A binder at this site on Tha p 1, an allergen of the pine processionary moth Thaumetopoea pityocampa, faced a surface rich in charges and poor in hydrophobic side chains. Acidic and basic residues lay close together on helices and loops. Covering such groups strips away their water, a cost that must be repaid through salt bridges, hydrogen bonds or packing along their carbon stems.

The target sequence was: GETYSDKYDTIDVNEVLQSERLLKGYVECLLDKGRCTPDGKELKDTLPDALEHECSKCTEKQKSGADTVIRHLVNKRPELWKELAVKYDPENIYQERYKDRLESVKEH

The starting antibody Fv was: VH: QVQLVQSGAEVKKPGSSVKVSCKASGYTFTWYYLHWVRQAPGQGLEWMGEILLGSGSTDYNQRFKGRVTITADESTSTAYMELSSLRSEDTAVYYCARDDADIYDVIAIWGQGTLVTVSS VL: DIVMTQTPLSLSVTPGQPASISCRSSQSLQLINGRIFLHWYLQKPGQSPQLLIYEGSNRFSGVPDRFSGSGSGTDFTLKISRVEAEDVGVYYCMQDLDLPLTFGQGTKLEIK

Predicted starting complex, target first:
Amino acid sequence: GETYSDKYDTIDVNEVLQSERLLKGYVECLLDKGRCTPDGKELKDTLPDALEHECSKCTEKQKSGADTVIRHLVNKRPELWKELAVKYDPENIYQERYKDRLESVKEH
Amino acid sequence: QVQLVQSGAEVKKPGSSVKVSCKASGYTFTWYYLHWVRQAPGQGLEWMGEILLGSGSTDYNQRFKGRVTITADESTSTAYMELSSLRSEDTAVYYCARDDADIYDVIAIWGQGTLVTVSS
Amino acid sequence: DIVMTQTPLSLSVTPGQPASISCRSSQSLQLINGRIFLHWYLQKPGQSPQLLIYEGSNRFSGVPDRFSGSGSGTDFTLKISRVEAEDVGVYYCMQDLDLPLTFGQGTKLEIK
């Protein structure tokens, strides 16, 4: 089936997550609080569709990257997770729809 | 042409605070990082912190341990840096600096600097 | 913190001769996709710093082409092909990959 562009699949999400400044930049882009790099703009433009369709159009690298980012935000940066959720899931539709998956990534 | 104009030189006693202003002229105040960088006499450059104009989100160099506060007032296009519990080693020229409009997140525009002297 | 180490800390150059300044970082400033987070600044006597080279090798607007930047990973070089009197000042490398932003110690360039 059709997938999102793989143009930016050369980006290693682990490098982004290890740099507080890079992570802050992407989060600010997604929240419409800061400027977006071209790859950040692509992420912002595709994120609502990916949430609605459980990343069904994501490349395998994009699915793996999303899992890695979600695990990090939920476990290490819950304040950022909350801000993003207010913007992209204000009525808790996706968090409720995917709650079993979200519980499986939480650490305790 | 974007310019950053800083407040004038100050002389302070140890233990007090200083608040330096940085007024932007020209264009949209928001969506740029504004930084504060200081330079002690005869020394190199030391980054103190940044604020994302518009959102107000800040990050600080932990070396200052909460003594620095960076704020901005959109209505006057002015950013501020306040340094508290001043010590003699805080004597320095304090610069504000902003990201370039076209080059993502690279500091390119600098204020003229503000000398702060801390002496008994 | 990412430590930035410049060499030499000082140099005297006869006008018209080349100069070369090295900057090393304690960790890579280059991502796997090739993006570089190393920039060069010049502070002329009595002036604020000014951007010369961004992202390793790109000259900022208005910077003469006798200035060039190169390097990758942890090792970066600023070169001046023919030093002129107006080039005197202190040169700094700076990284903006991670917080805190850090500068090298500076390299003072003087004319002989």

All structures and binding outcomes here were computed, and none was measured. The prefixes H: and L: mark the binder's heavy and light chains, unprefixed residues belong to the target, and numbering runs sequentially along each chain.

In the starting model, CDR-H1 and CDR-H3 gathered around R35, while H:E50 and H:D59 in CDR-H2 formed salt bridges with the basic patch of R21 and K24. The light chain covered a stretch from T10 to L22. Each trial made substitutions in the reference, the best design so far, and was compared with it.

Trial 1 combined H:T58W, L:L31N and L:I32R, and this variant was predicted to engage the target far less strongly than the reference did. L:L31 and L:I32 had rested against E15, with L:I32 also covering D12, whereas H:T58 had only grazed K24. The variant could not be placed reliably, so its contacts were unknown and no single substitution could be blamed.

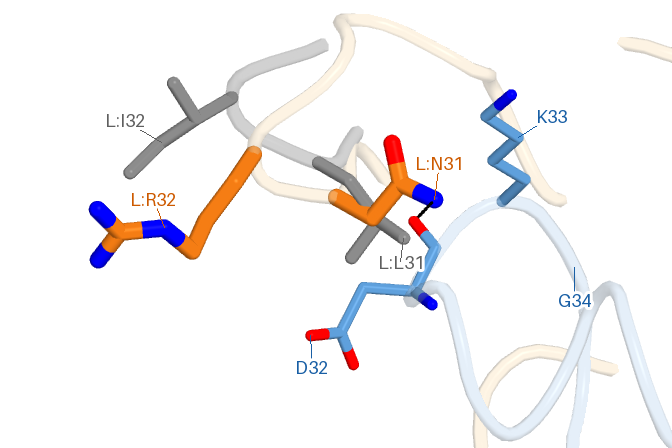
L:L31N and L:I32R near D32, K33 and G34, with the old binder overlaid on the new pose (in all close-ups, old side chains are gray, new ones orange and target residues blue). These views use one predicted model apiece and draw its polar contacts as dashes; a bond that most other predictions lack is treated as absent in the text.

In trial 2, the sequence containing L:L97W was computed to bind more loosely. This CDR-L3 position kept its backbone hydrogen bond to S19 but lost its packing on L22, and neighboring L:D98 stopped resting on S19. The rigid indole probably fitted poorly where two leucines had met.

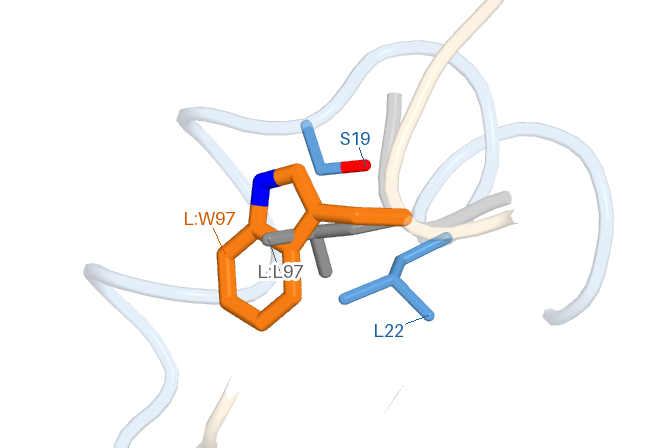
L:L97W beside target residues S19 and L22.

With H:D59Q, L:N33Y and L:D96M in place, the binder of trial 3 roughly matched the reference in predicted binding. Neutral H:Q59 gave up the salt bridge to K24, the larger L:Y33 exchanged T10 for Y8 and I11, and L:M96 remained at the edge of R21. New aromatic packing may have offset the lost charge pair.

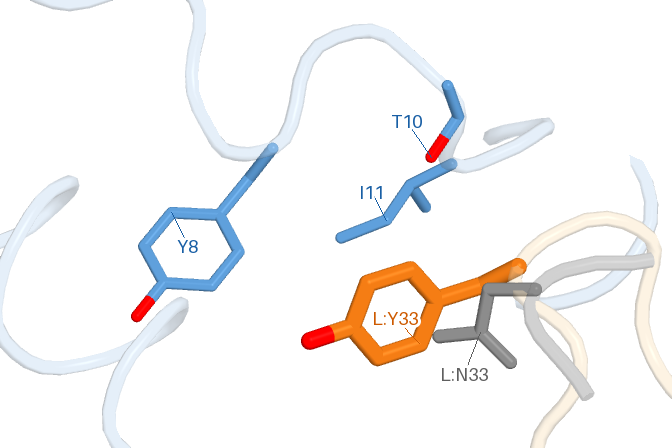
L:N33Y with target residues Y8, T10 and I11.

The H:D99Y, L:F37L and L:L99Y variant of trial 4 was expected to engage the target about as strongly as the reference did. H:Y99 replaced a salt bridge to R35 with packing, and H:W31 lost its hold on G34 and R35. In the light chain, the smaller L:L37 scarcely reached L22, while L:Y99 spread from R21 onto E20. Gains and losses plausibly cancelled.

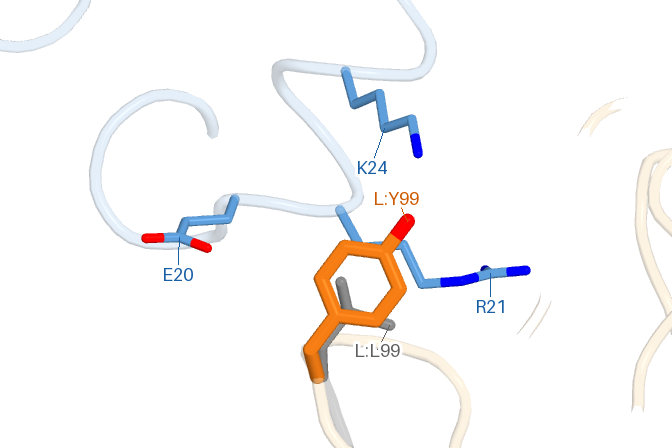
L:L99Y near target residues E20, R21 and K24.

In trial 5, the sequence containing H:A101D, L:I32S and L:N33S bound with essentially unchanged modelled tightness. H:D101 still bonded to R35 through its backbone, which needed no particular side chain. In CDR-L1, the serines surrendered packing on T10, D12 and E15, but the L:S32 hydroxyl added a hydrogen bond to E15 that may have compensated.

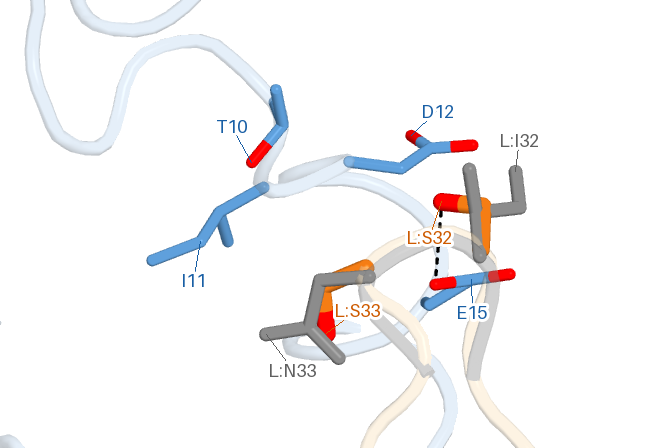
L:I32S and L:N33S alongside T10, I11, D12 and E15.

With H:Y104P alone, the binder of trial 6 was predicted to be about level with the reference. The CDR-H3 tyrosine had lain against R35 and T37, and proline retained only R35. A large aromatic ring therefore seemed dispensable here.

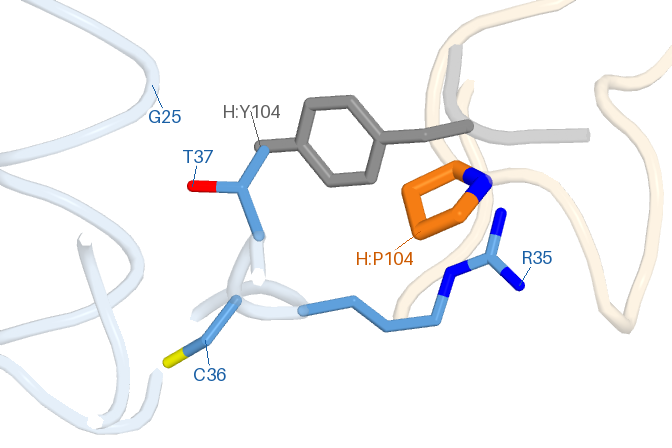
H:Y104P with G25, R35, C36 and T37.

Trial 7 brought together H:W31L, H:Y104T and L:N33R, a variant computed to engage the target less strongly than the reference did. Both heavy-chain positions kept their partners in the K33 to T37 loop. L:R33 only brushed T10, and L:I32 lost D12. Similar light-chain losses had been tolerated in trial 5, so the contacts did not clearly explain the decline.

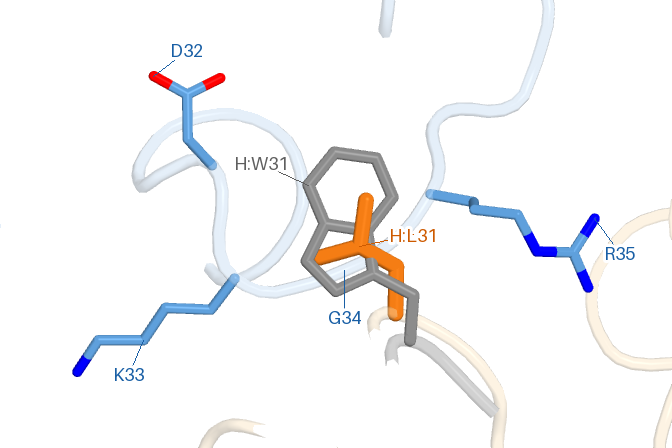
H:W31L beside D32, K33, G34 and R35.

In trial 8, the sequence containing H:W31G, H:Y104I and H:D105Y was predicted to bind more tightly, and it became the reference. Glycine shed the tryptophan's packing but kept the backbone hydrogen bond to R35, while H:L52 took up contact with K33 and G34. H:I104 held R35 without T37. H:D105 had hardly reached R21 or R35, whereas the longer tyrosine hydrogen-bonded to the R35 backbone. The three together may have seated this target loop better, though their shares could not be separated.

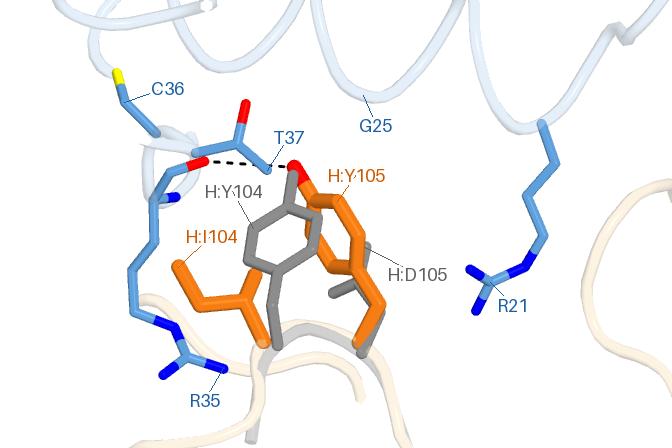
H:Y104I and H:D105Y among R21, G25, R35, C36 and T37.

With H:Y105M in place, the binder of trial 9 about equalled the new reference in computed binding. Methionine lost the bond to the R35 backbone, but lay against R21 and G25 and bonded to R21 through its own backbone. Two quite different large, uncharged side chains thus appeared to serve, and the tyrosine hydroxyl seemed replaceable.

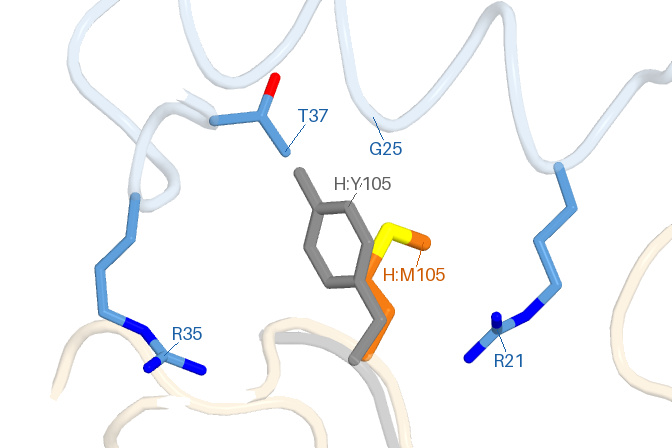
H:Y105M near R21, G25, R35 and T37.

The L:L101I variant of trial 10 was predicted to engage the target slightly less strongly than the reference did. Leucine in CDR-L3 had packed against R21, which isoleucine barely reached, and both H:Y33 and H:S57 lost hydrogen bonds to E28. Moving the branch one carbon closer to the backbone may have disturbed the fit across both chains.

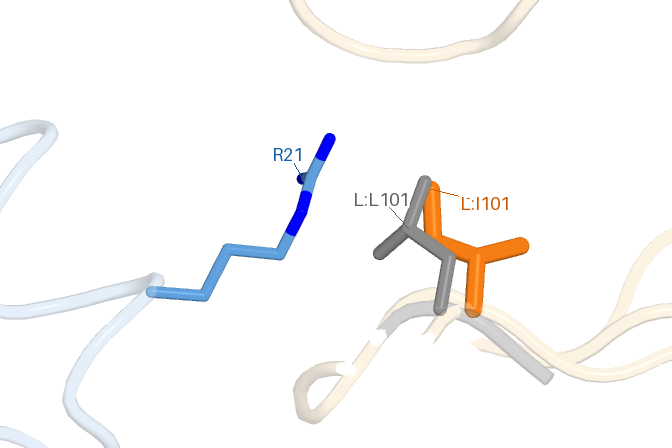
L:L101I beside target residue R21.

In trial 11, the sequence containing H:E50W, H:T58W and L:L31N was modelled as binding far more loosely. The salt bridges from H:E50 to R21 and K24 vanished, and the binder adopted a different pose, with H:W50 against Y8 and P38, H:W58 lacking a stable partner and L:N31 skimming G34. Putting a bulky neutral ring where an acid had met two bases was a plausible cause. However, the other two substitutions had also appeared in trial 1 and remained suspects.

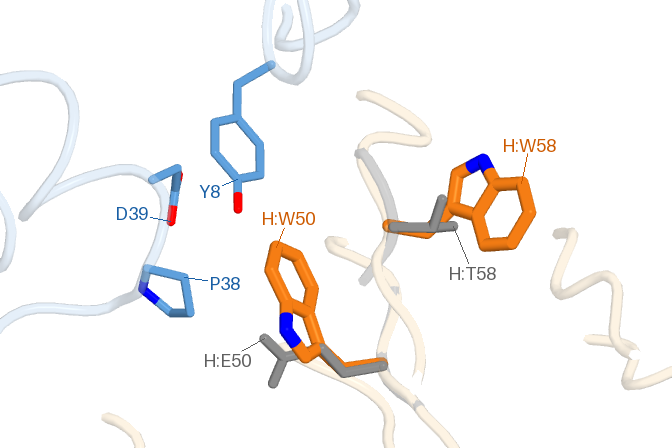
H:E50W and H:T58W with Y8, P38 and D39, the old binder overlaid on the new pose.

With H:Y32I in place, the binder of trial 12 slightly outperformed the reference in predicted binding, and the substitution was carried forward. Both side chains packed on R35 from CDR-H1. Elsewhere, H:S57 gained a hydrogen bond to K24, while K24 lost its contacts with H:Y33 and H:E50, and H:G31 lost its bond to R35. These exchanges offered no obvious reason for the small gain.

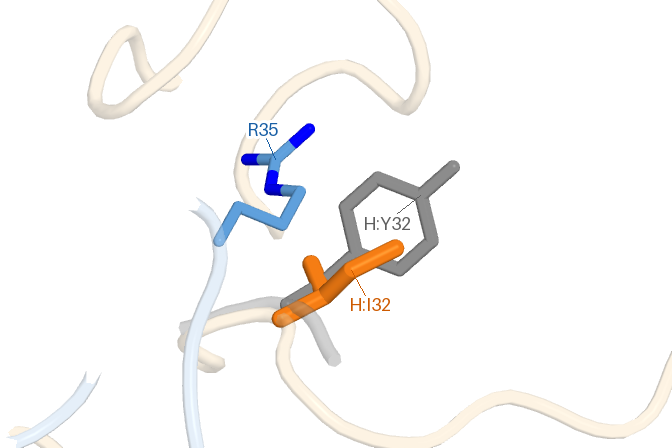
H:Y32I beside target residue R35.

Trial 13 joined the reversion H:I32Y to L:I32S and L:D96N, and the variant was expected to engage the target about as strongly as the reference did. The restored tyrosine still lay on R35, L:S32 again traded packing for a hydrogen bond to E15, and L:N96 stayed marginal to R21. Small opposing effects could have been hidden in this combination.

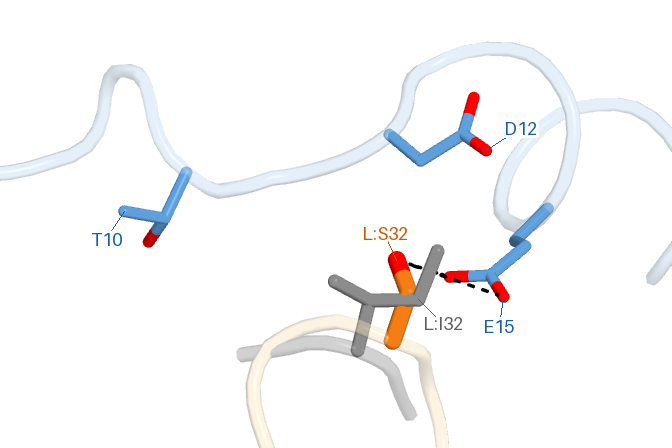
L:I32S with target residues T10, D12 and E15.

In trial 14, the sequence containing L:D98G bound with much the same computed tightness. The CDR-L3 aspartate had touched S19 and hydrogen-bonded to it, whereas glycine made no lasting contact. That bond perhaps earned little more than it cost to draw a carboxylate out of water.

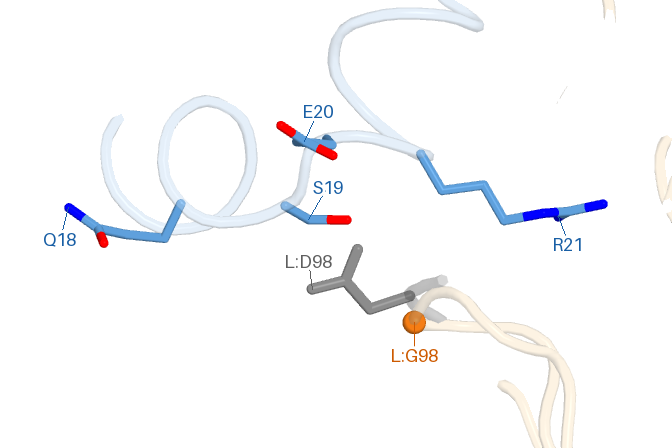
L:D98G near Q18, S19, E20 and R21.

With L:I32S, L:R35Q and L:L99Y in place, the binder of trial 15 was predicted to outperform the reference slightly, and all three were kept. L:S32 bonded to E15 through both backbone and side chain, at the expense of packing on D12 and E15. L:Q35 relinquished faint contacts with Y26 and T37, and L:Y99 covered E20 as well as R21. A hydroxyl suits a carboxylate, and a flat ring can lie along the stems of charged side chains, but none of these substitutions was tested alone.

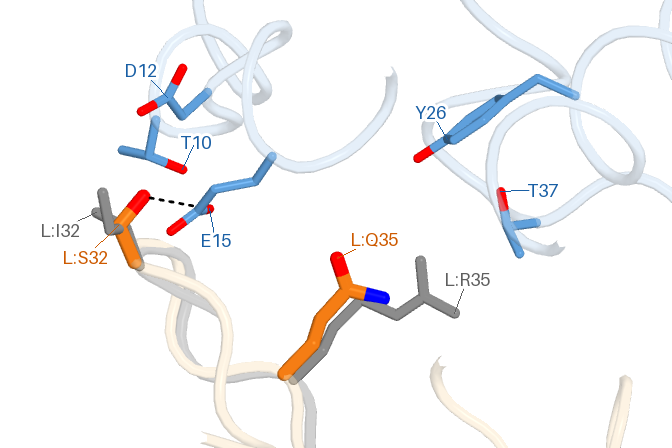
L:I32S and L:R35Q with T10, D12, E15, Y26 and T37.

The H:I104P variant of trial 16 was modelled as engaging the target about as strongly as the reference did. Isoleucine had by then been packing on both R35 and T37, while proline only grazed R35. A new bond between the backbones of H:G31 and R35, together with contact between L:Y99 and K24, may have made up the difference.

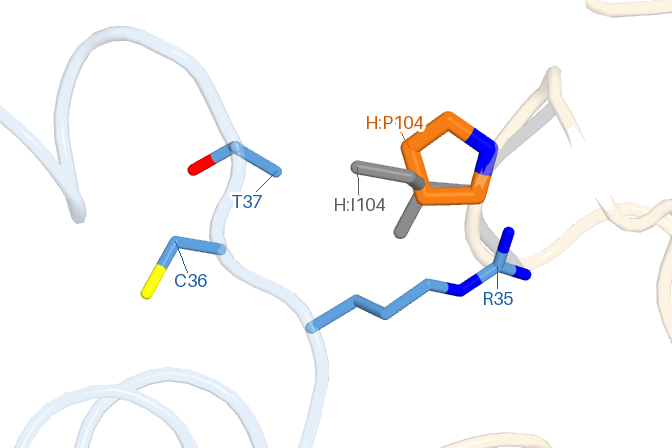
H:I104P beside R35, C36 and T37.

In trial 17, the sequence containing L:D96N showed essentially unchanged predicted tightness. Aspartate and asparagine both bonded to R21 through the backbone. The negative charge apparently contributed little, despite having an arginine nearby.

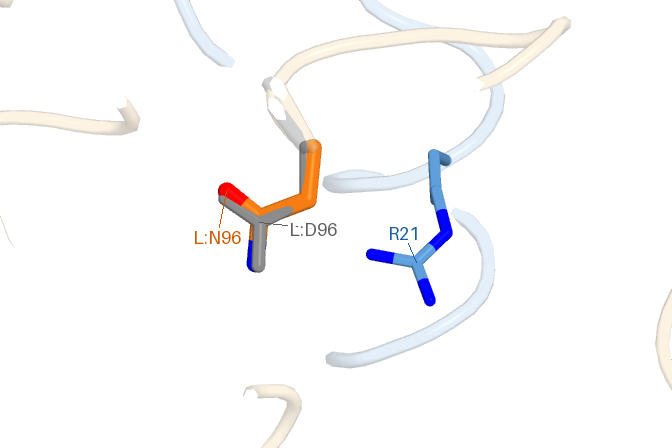
L:D96N next to target residue R21.

With L:N33L in place, the binder of trial 18 approximately matched the reference in computed binding. Leucine lay against T10 and I11 just as asparagine had, while H:I32 lost its packing on R35. Extra hydrophobicity at this CDR-L1 position brought no evident benefit.

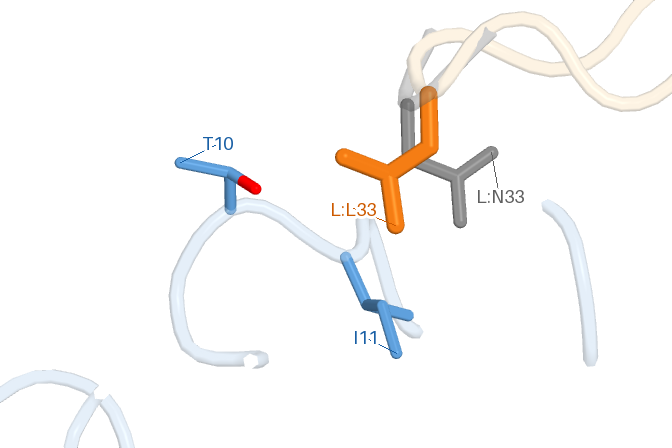
L:N33L with target residues T10 and I11.

Trial 19 combined L:F37L, L:D96N and L:Y99L, and this variant was predicted to engage the target less strongly than the reference did. L:L37 fell almost out of reach of L22 and L:N96 lost the backbone bond to R21, although L:L99 still covered E20 and R21. Because L:D96N alone had been neutral, suspicion fell on the removal of the two rings. L:F37L had been tolerated in trial 4, where tyrosine was being introduced at L:99 and may have masked its cost.

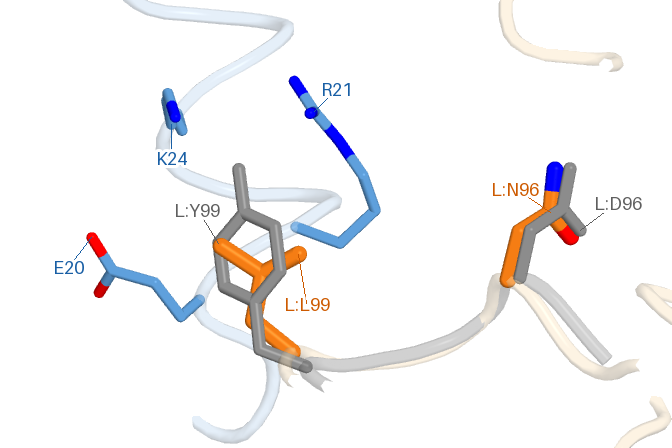
L:Y99L and L:D96N near E20, R21 and K24.

The best design overall was that of trial 15, which carried H:W31G, H:Y32I, H:Y104I, H:D105Y, L:I32S, L:R35Q and L:L99Y. It ranked far above the start in predicted binding, and its interface was modelled with confidence.

Its sequence was: VH: QVQLVQSGAEVKKPGSSVKVSCKASGYTFTGIYLHWVRQAPGQGLEWMGEILLGSGSTDYNQRFKGRVTITADESTSTAYMELSSLRSEDTAVYYCARDDADIIYVIAIWGQGTLVTVSS VL: DIVMTQTPLSLSVTPGQPASISCRSSQSLQLSNGQIFLHWYLQKPGQSPQLLIYEGSNRFSGVPDRFSGSGSGTDFTLKISRVEAEDVGVYYCMQDLDYPLTFGQGTKLEIK

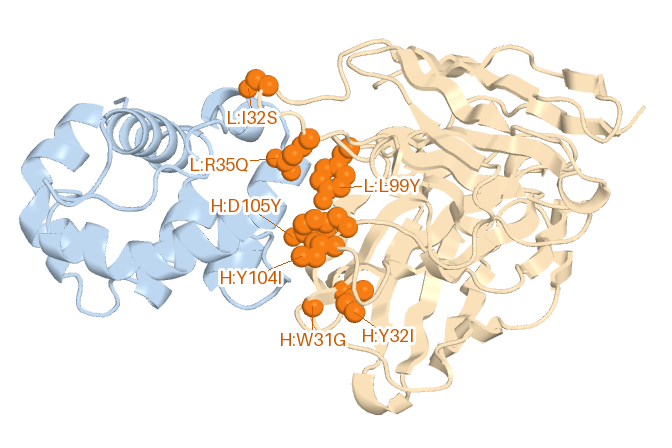
The whole final complex, with the target pale blue, the binder pale orange and the side chains that differ from the start as orange spheres.

Taken together, the predictions favored a binder that met the target's charged helix with polar partners and close packing. In the best design, H:E50 paired with R21, H:D59 and H:S57 held K24, and H:Y33 bonded to E28. Leucine was preferred to tryptophan at L:97, against L22, and slightly to isoleucine at L:101, against R21. On the weaker evidence of combined substitutions, the predictions also favored phenylalanine at L:37 over L22, tyrosine at L:99 across E20 and R21, and leucine at L:31 beside a serine at L:32 that could bond to E15.

Around R35, the favored arrangement used backbone hydrogen bonds from H:D100 and H:A101, isoleucine at H:32, glycine at H:31 and a large uncharged residue at H:105, with H:L52 covering K33 and G34. There was latitude at H:104, L:33, L:96 and L:98, where single substitutions left predicted binding about the same. The predictions argued against crowding L22 with tryptophan, against removing both aromatic rings at L:37 and L:99, and most strongly against the combinations that joined H:T58W and L:L31N to either L:I32R or H:E50W.